User: How does a binder hold a helical surface of small alanines and prolines, edged with charged arginines? The target is an HTH marR-type domain-containing protein from Alphaproteobacteria, and the binder is a 94-residue minibinder.

Target: MTIPPTRCSYAALRRATRSVGQLYDDALAPSGLRATQYGLLAMIRRLGSPTMGELAEAMVMDLSGLAHTLKPLARDGYVSVVPDPRDRRARRIALTPAGAARVAAATPLWRAAQDRFEDVFGLEQSDLLRDLLHRLTLPEFRTALAIPAPDDGTTLPAR

Starting binder: SEKRVYRELREYLKKVGELLIKIINGNFSEENKEKAKELLEKYNEVMDRLDKGEISIKEIMDFIDEFLDAYVQADKEAPDFWDFYDLFPDKYDQ

In silico complex, binder last:
Amino acid sequence: MTIPPTRCSYAALRRATRSVGQLYDDALAPSGLRATQYGLLAMIRRLGSPTMGELAEAMVMDLSGLAHTLKPLARDGYVSVVPDPRDRRARRIALTPAGAARVAAATPLWRAAQDRFEDVFGLEQSDLLRDLLHRLTLPEFRTALAIPAPDDGTTLPAR
Amino acid sequence: SEKRVYRELREYLKKVGELLIKIINGNFSEENKEKAKELLEKYNEVMDRLDKGEISIKEIMDFIDEFLDAYVQADKEAPDFWDFYDLFPDKYDQ
């Protein structure tokens, strides 16, 4: 029995994330990295040496979730958390050379998953999908969706 | 494809071999040099099996894990020894 498509945008995204996430987790399994760990290390490499806030924003994660994901990677020597030399109250996340080597070792596995996704879904459709998903993370989209903050007790949304 | 994964891991492994030789010949502790010599012997076996098509991706990754553990220790002695950034361009940045 085929499950019909949902009309709820959030449910659609959650279901797709779970399904696609399993593909990437399976592909990365020989590396010992889960897809979220690979993505985090790759983003740290892309950003250079981000602050926790910059990394949380890029990953669309809250700080506690980010810290939880970083802890085992720091324990294993793949990232370091250092004070920002320009602002000692801020912390920066650095990808260690071993961490970069870890990302590089896992990347062929990630690329195979990416290639398989694009072979099945279609290259042009994959490019469009990623563009559409990226647009959902932009601040202007969130601003356009913003519902004015309610005064206590003044808003009675339908149930 | 699986063939592409093997080709890319071969390129990665060529860099591993270069780094192991640099550790052996460099200014490192005897403990790190001895570990690198041990790994270089395993490296040669891995490359031979790769040439013969007689090694799995999991086995290659297990060797890479062992190398990375040793690399973390060697990096403590020579932190400017970074050279992996360019092996696999970051395609998701495109």
């Amino acid at each position: 029995m085929t499950i019909p498509p949902t009309r709820c945008s959030y449910a659609a995204l959650r279901r797709a994330t779970r399904s696609v996430g399993q593909l990437y987790d399976d592909a990365l399994a020989p590396s010992g990295l889960r897809a979220t760990q690979y993505g985090l290390l790759a983003m740290i490499r892309r950003l250079g040496s981000p602050t926790m806030g910059e990394l949380a924003e890029a990953m669309v994660m809250d700080l506690s979730g980010l810290a939880h994901t970083l802890k085992p990677l720091a324990r294993d020597g793949y990232v370091s958390v250092v004070p920002d030399p320009r602002d000692r109250r801020a912390r920066r996340i650095a990808l260690t050379p071993a961490g970069a080597a870890r990302v590089a070792a896992a990347t062929p596995l990630w690329r195979a998953a990416q290639d398989r996704f694009e072979d099945v879904f279609g290259l042009e459709q994959s490019d469009l999908l990623r563009d559409l998903l990226h647009r959902l993370t932009l601040p202007e989209f969130r601003t356009a969706l913003a519902i004015p903050a309610p005064d206590d007790g003044t808003t009675l949304p339908a149930r | 494809s699986e063939k592409r994964v093997y080709r890319e891991l071969r390129e990665y492994l060529k860099k591993v071999g270069e780094l192991l030789i640099k550790i052996i010949n460099g200014n490192f502790s005897e403990e790190n040099k001895e570990k690198a010599k041990e790994l270089l012997e395993k490296y040669n076996e891995v490359m031979d099996r790769l040439d013969k098509g007689e090694i799995s991706i999991k086995e290659i990754m297990d060797f890479i894990d062992e190398f990375l553990d040793a690399y973390v220790q060697a990096d403590k002695e020579a932190p400017d020894f970074w050279d992996f950034y360019d092996l696999f361009p970051d395609k998701y940045d495109q």

Model: It has to cover nonpolar surface while accommodating the charges nearby. All structures and binding outcomes here are computed, not measured. Each variant is compared with the reference, the best design so far, and every substitution is in the binder.

User: Should D93E be considered a downgrade from the starting reference?

Model: No, it is predicted to be a lateral move. Loop residue Asp93 only grazes the target's Arg46, and the longer glutamate finds no lasting partner.

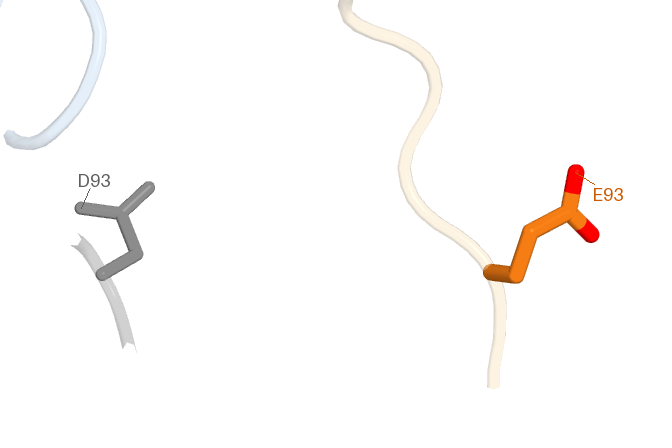
D93E, with the old side chain gray and the new one orange; target residues, blue in other close-ups, are too distant to draw. In every panel, a dashed line is a polar contact in that particular model; the text counts only contacts that most of the models share.

User: Would D93Y strengthen the binder's grip?

Model: No, the predicted grip weakens. Tyrosine puts a bulky ring where aspartate brushes the target's Arg46, but the variant cannot be placed reliably, so the cause is unclear.

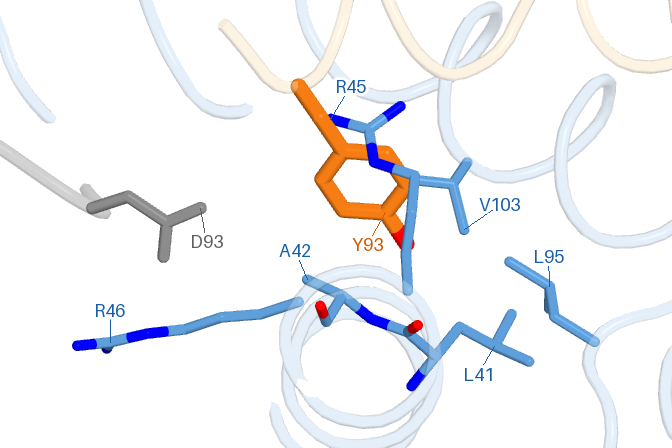
D93Y laid onto the reference pose, near target residues including Arg45, Arg46 and Leu95.

User: Is L68D favourable or unfavourable for binding?

Model: Unfavourable, by prediction. Leu68, in the binder's third helix, rests against the target's Ala101 and Arg102. Aspartate gives no dependable binding geometry, suggesting that nonpolar packing matters more here than a charge complementary to arginine.

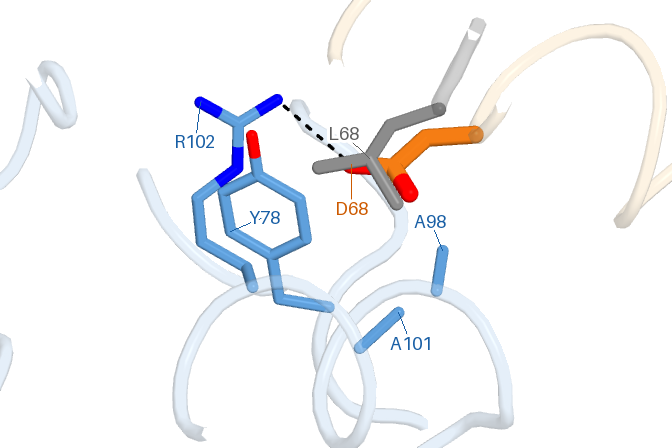
L68D beside the target's Tyr78, Ala98, Ala101 and Arg102.

User: Hypothetically, would F88A make binding worse or better?

Model: Neither, as modelled. Loop residue Phe88 lies on the target's Ala104 and Thr107 and makes a backbone hydrogen bond to Arg45. Alanine merely touches Arg45, and the binder's Tyr12 loses its packing against target Ala101. The ring at 88 appears dispensable.

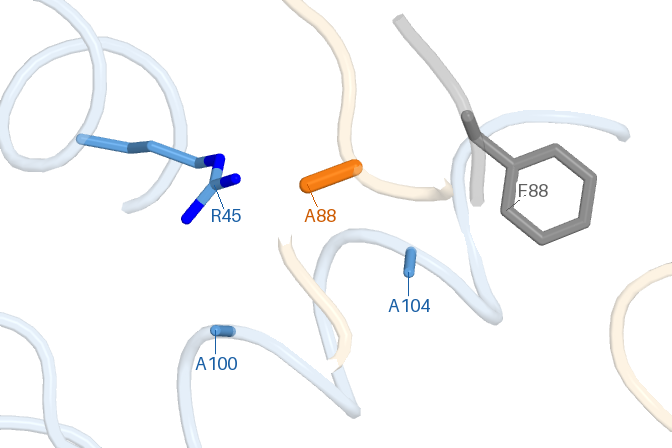
F88A beside the target's Arg45, Ala100 and Ala104.

User: Is R4Q with L68Y a downgrade?

Model: Yes, a predicted downgrade, with no trustworthy pose. Arg4, in the binder's first helix, forms a salt bridge with target Asp115 and lies against the like-charged Arg111. Losing that bridge or crowding Leu68's site with tyrosine could be responsible; the effects cannot be separated.

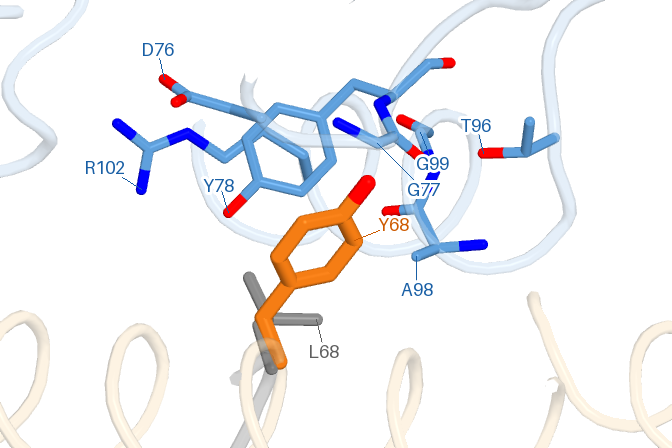
L68Y laid onto the reference pose, near target residues including Tyr78, Ala98 and Arg102.

User: Would L68G tighten the grip?

Model: No, it is expected to loosen it, and the bound arrangement is uncertain. Glycine has no side chain to cover the target's Ala101 and Arg102, and it may also destabilize the helix.

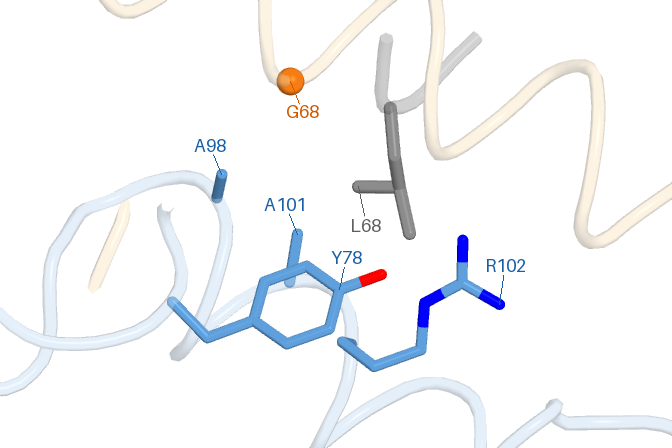
L68G beside the target's Tyr78, Ala98, Ala101 and Arg102.

User: State whether Y12F is favourable or unfavourable.

Model: Neither; the prediction looks neutral. Tyr12, in the first helix, hydrogen-bonds to the backbone of target Ala101. Phenylalanine gives up that bond but still covers Ala101, Ala104 and Ala105, while the binder's tail gains some contacts. The ring seems to matter more than the hydroxyl.

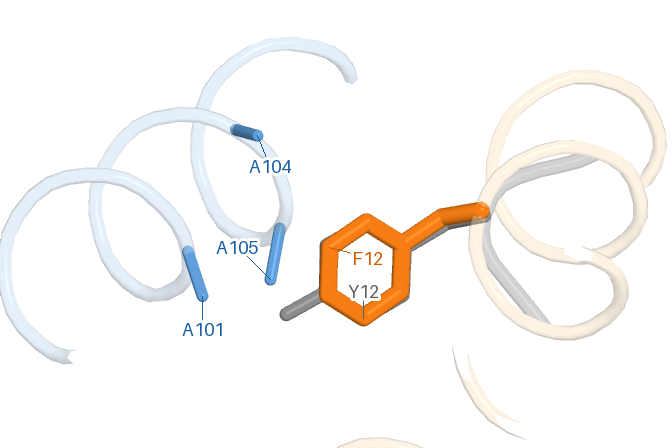
Y12F beside the target's Ala101, Ala104 and Ala105.

User: Would D65N make binding worse or better?

Model: Far better in the prediction, and this variant becomes the reference. In the third helix, Asp65's salt bridge with target Arg102 gives way to a hydrogen bond from Asn65 to the backbone of target Pro30. An amide can donate to a carbonyl, which a carboxylate cannot, and it is easier to bury; either may explain the gain.

Neighbouring contacts shift too. The binder's Tyr71 and Val72 gain packing on the target's Ala101 and Tyr78, respectively, while its Lys58 and Ile64 ease away from Pro30 and Ala105.

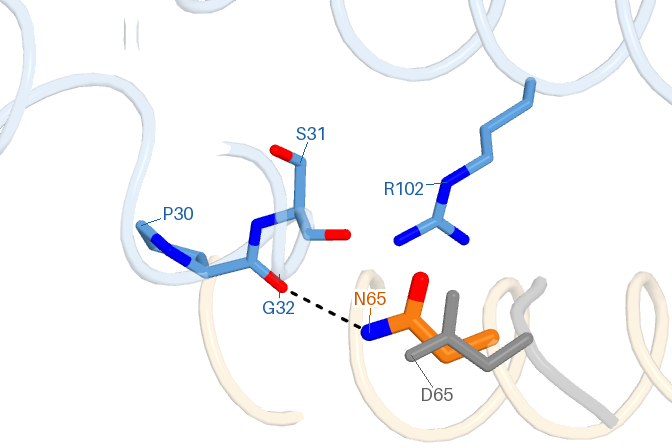
D65N beside the target's Pro30, Ser31, Gly32 and Arg102.

User: Should D75L count as a downgrade from that reference?

Model: No, it is a predicted upgrade and is carried forward. Asp75, further along the third helix, touches the target's Pro97; leucine reaches both Pro97 and Ala98. A hydrocarbon side chain probably suits this nonpolar patch better than a charge that must shed water.

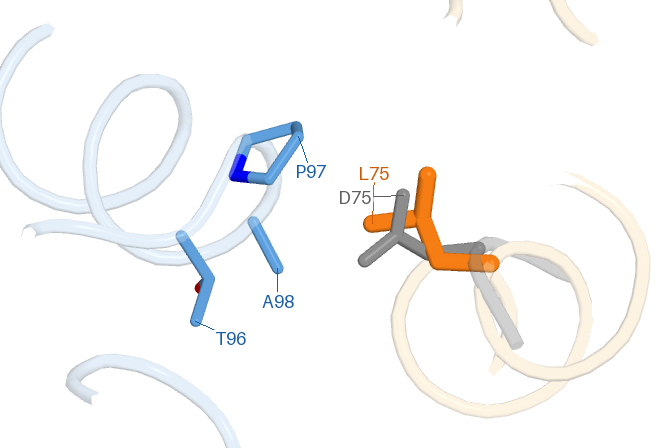
D75L beside the target's Thr96, Pro97 and Ala98.

User: Would W82G with Y85K strengthen the grip?

Model: Yes, modelled binding strengthens, and both loop substitutions join the reference. Position 82 skims the target's Pro97 before and after. Tyr85 now only brushes target Leu95 and Ala100, and Lys85 brushes Arg45 instead. Such faint contacts do not explain the gain, and neither substitution can take the credit alone.

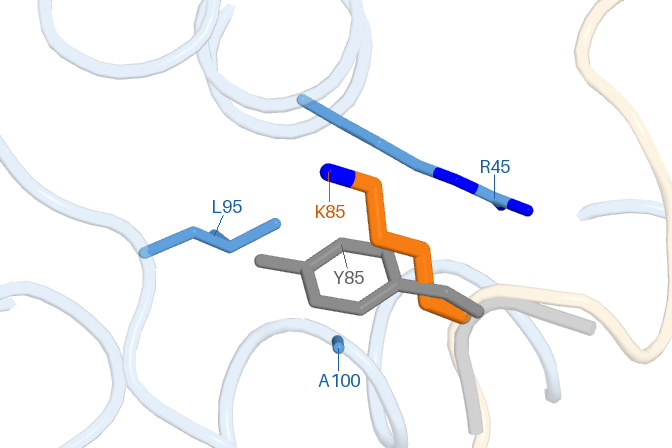
Y85K beside the target's Arg45, Leu95 and Ala100.

User: Is Y12F with K58N favourable or unfavourable?

Model: Neither; it is computed to be neutral, so the reference stands. Phe12 again keeps the alanine packing without the hydrogen bond. In the third helix, Asn58 meets target Pro30 more fully than lysine does, without evident benefit.

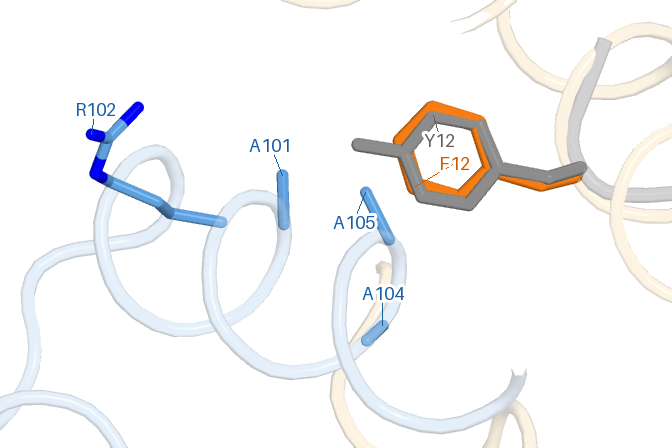
Y12F beside the target's Ala101, Arg102, Ala104 and Ala105.

User: Would K58R with D93P make binding worse or better?

Model: Neither, by prediction. Arg58 settles against target Pro30, and Pro93 meets target Arg46, whereas Asp93 grazes Arg111 in this reference. These added contacts may be too peripheral to matter.

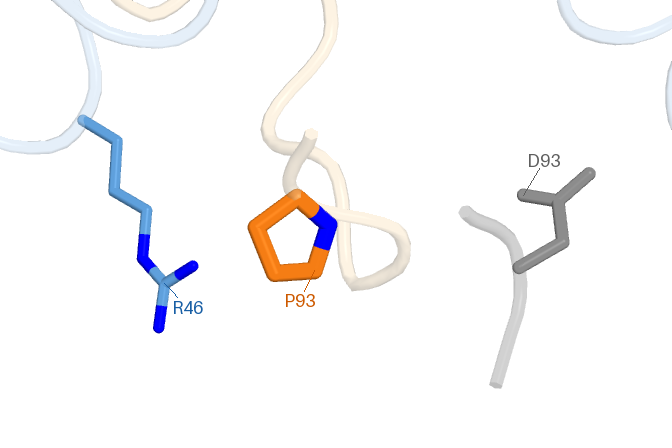
D93P beside the target's Arg46.

User: Is F88L a downgrade?

Model: No, essentially a sideways step in the model. Leucine keeps the target's Ala104 but exchanges Thr107 and Pro108 for Arg45 and Val103. The binder's Pro89 picks up Thr107 and a backbone hydrogen bond to Arg45, and its Lys91 reaches Arg46, so the loop may compensate by rearranging.

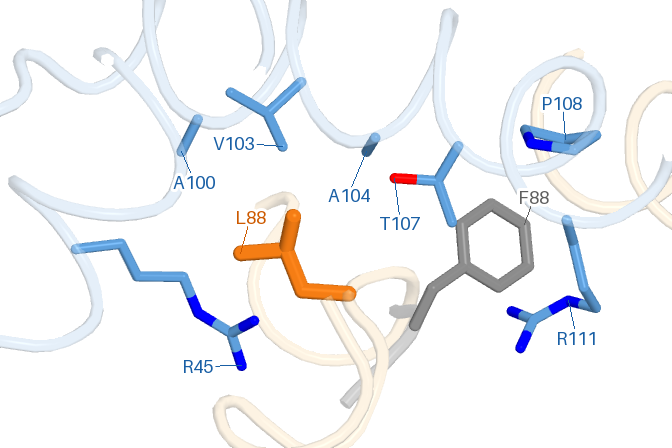
F88L near target residues including Arg45, Val103, Ala104 and Thr107.

User: Would E8R strengthen the hold on the target?

Model: No, predicted binding stays roughly where it is. In the first helix, arginine preserves Glu8's contact with target Pro108 but loses its salt bridge to Arg111, and the binder's Arg4 also stops packing there. That bridge seems to contribute little, perhaps because water competes for it.

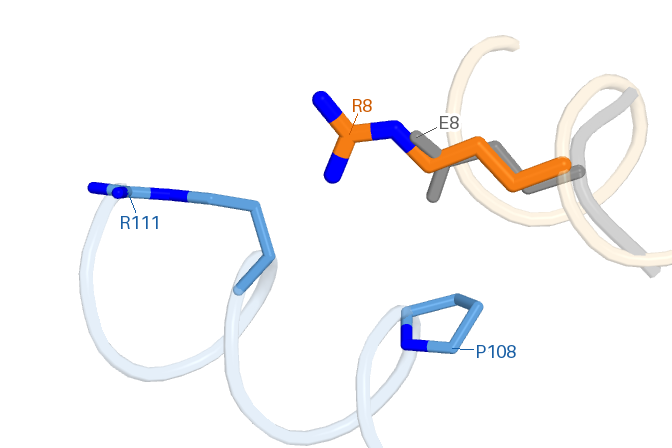
E8R beside the target's Pro108 and Arg111.

User: State whether P79W with F84L is favourable or unfavourable.

Model: Strongly unfavourable in the prediction, with no reliable placement. In the loop after the third helix, Pro79 grazes target Pro97 and Phe84 covers target Ala100 and Ala101. Losing proline's rigidity, adding tryptophan's bulk or removing the phenyl ring could each contribute.

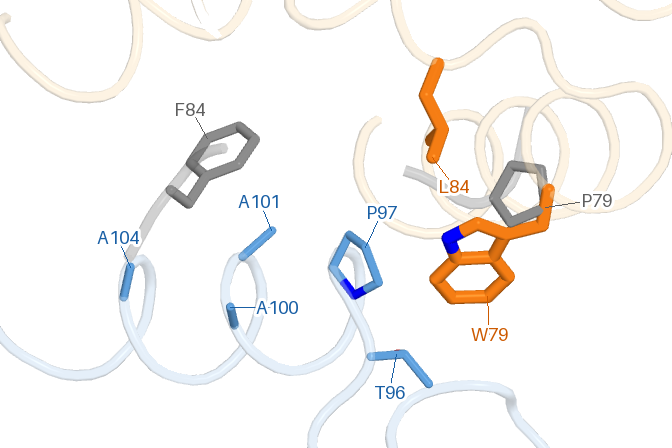
P79W and F84L laid onto the reference pose, near target residues including Pro97, Ala100 and Ala101.

User: Hypothetically, would D69I make binding worse or better?

Model: Neither is expected. Both side chains at this third-helix position barely reach the target's Tyr78, so the added hydrophobic surface probably has little to cover.

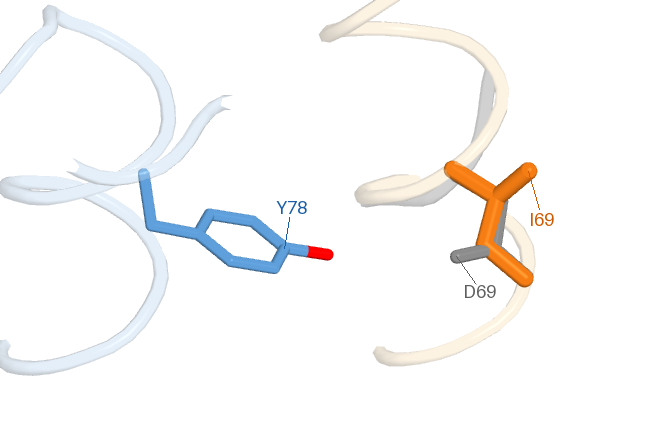
D69I beside the target's Tyr78.

User: Should K91W with Y92M be considered a downgrade?

Model: No, the modelled result is about level. In the binder's tail, Lys91 has no stable partner and tryptophan only skims target Arg111. Met92 trades tyrosine's packing on target Trp110 for a backbone hydrogen bond to Arg46, so losses and gains may cancel.

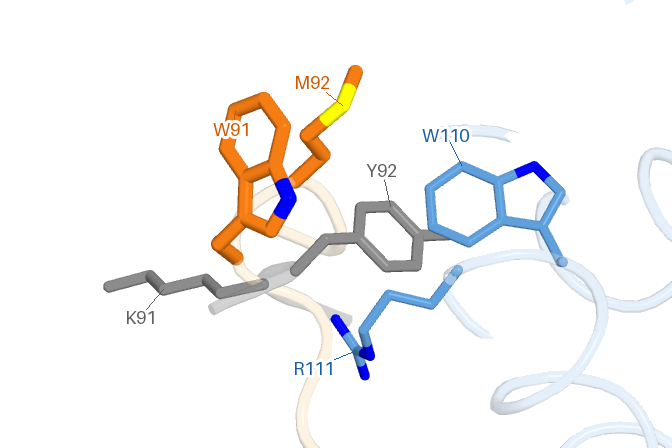
Y92M and K91W beside the target's Trp110 and Arg111.

User: Which design ranks best overall?

Model: The one carrying D65N, D75L, W82G and Y85K. It is predicted to bind far better than the start, with a confidently modelled interface.

Its sequence: SEKRVYRELREYLKKVGELLIKIINGNFSEENKEKAKELLEKYNEVMDRLDKGEISIKEIMDFINEFLDAYVQALKEAPDFGDFKDLFPDKYDQ

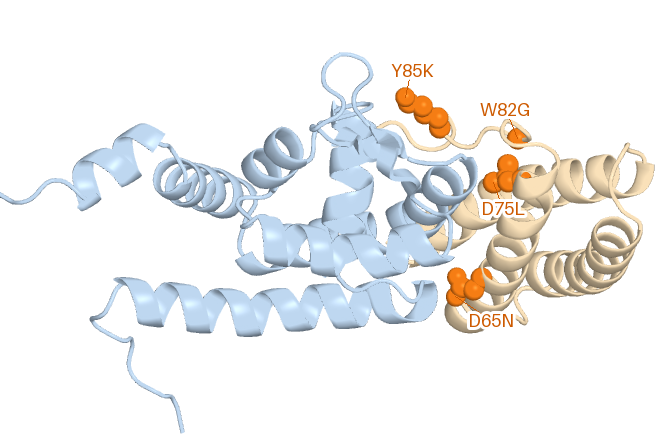
The whole final complex, with the target pale blue, the binder pale orange and side chains that differ from the start as orange spheres.

User: What does this target want from a binder?

Model: The predictions favour nonpolar cover for its alanines and prolines. The binder supplies Val5 against target Pro108, an aromatic ring at 12 over Ala101, Ala104 and Ala105, and Met61 against Pro30 and Leu109. Its Leu68, Tyr71, Leu75 and Phe84 cover the target's stretch from Pro97 to Arg102, with Val72 beside target Tyr78. Of these, positions 5, 61, 71 and 72 are supported by contacts alone.

At binder position 65, they favour a neutral amide that bonds to the target's backbone over a salt-bridging acid. Glycine at 82 and lysine at 85 are favoured as a pair. Arg4 and Glu8 provide flanking salt bridges, though position 8 tolerates charge reversal, just as 88 tolerates smaller side chains.

The predictions argue against aspartate or glycine at 68, tyrosine at 93, R4Q with L68Y, and especially P79W with F84L.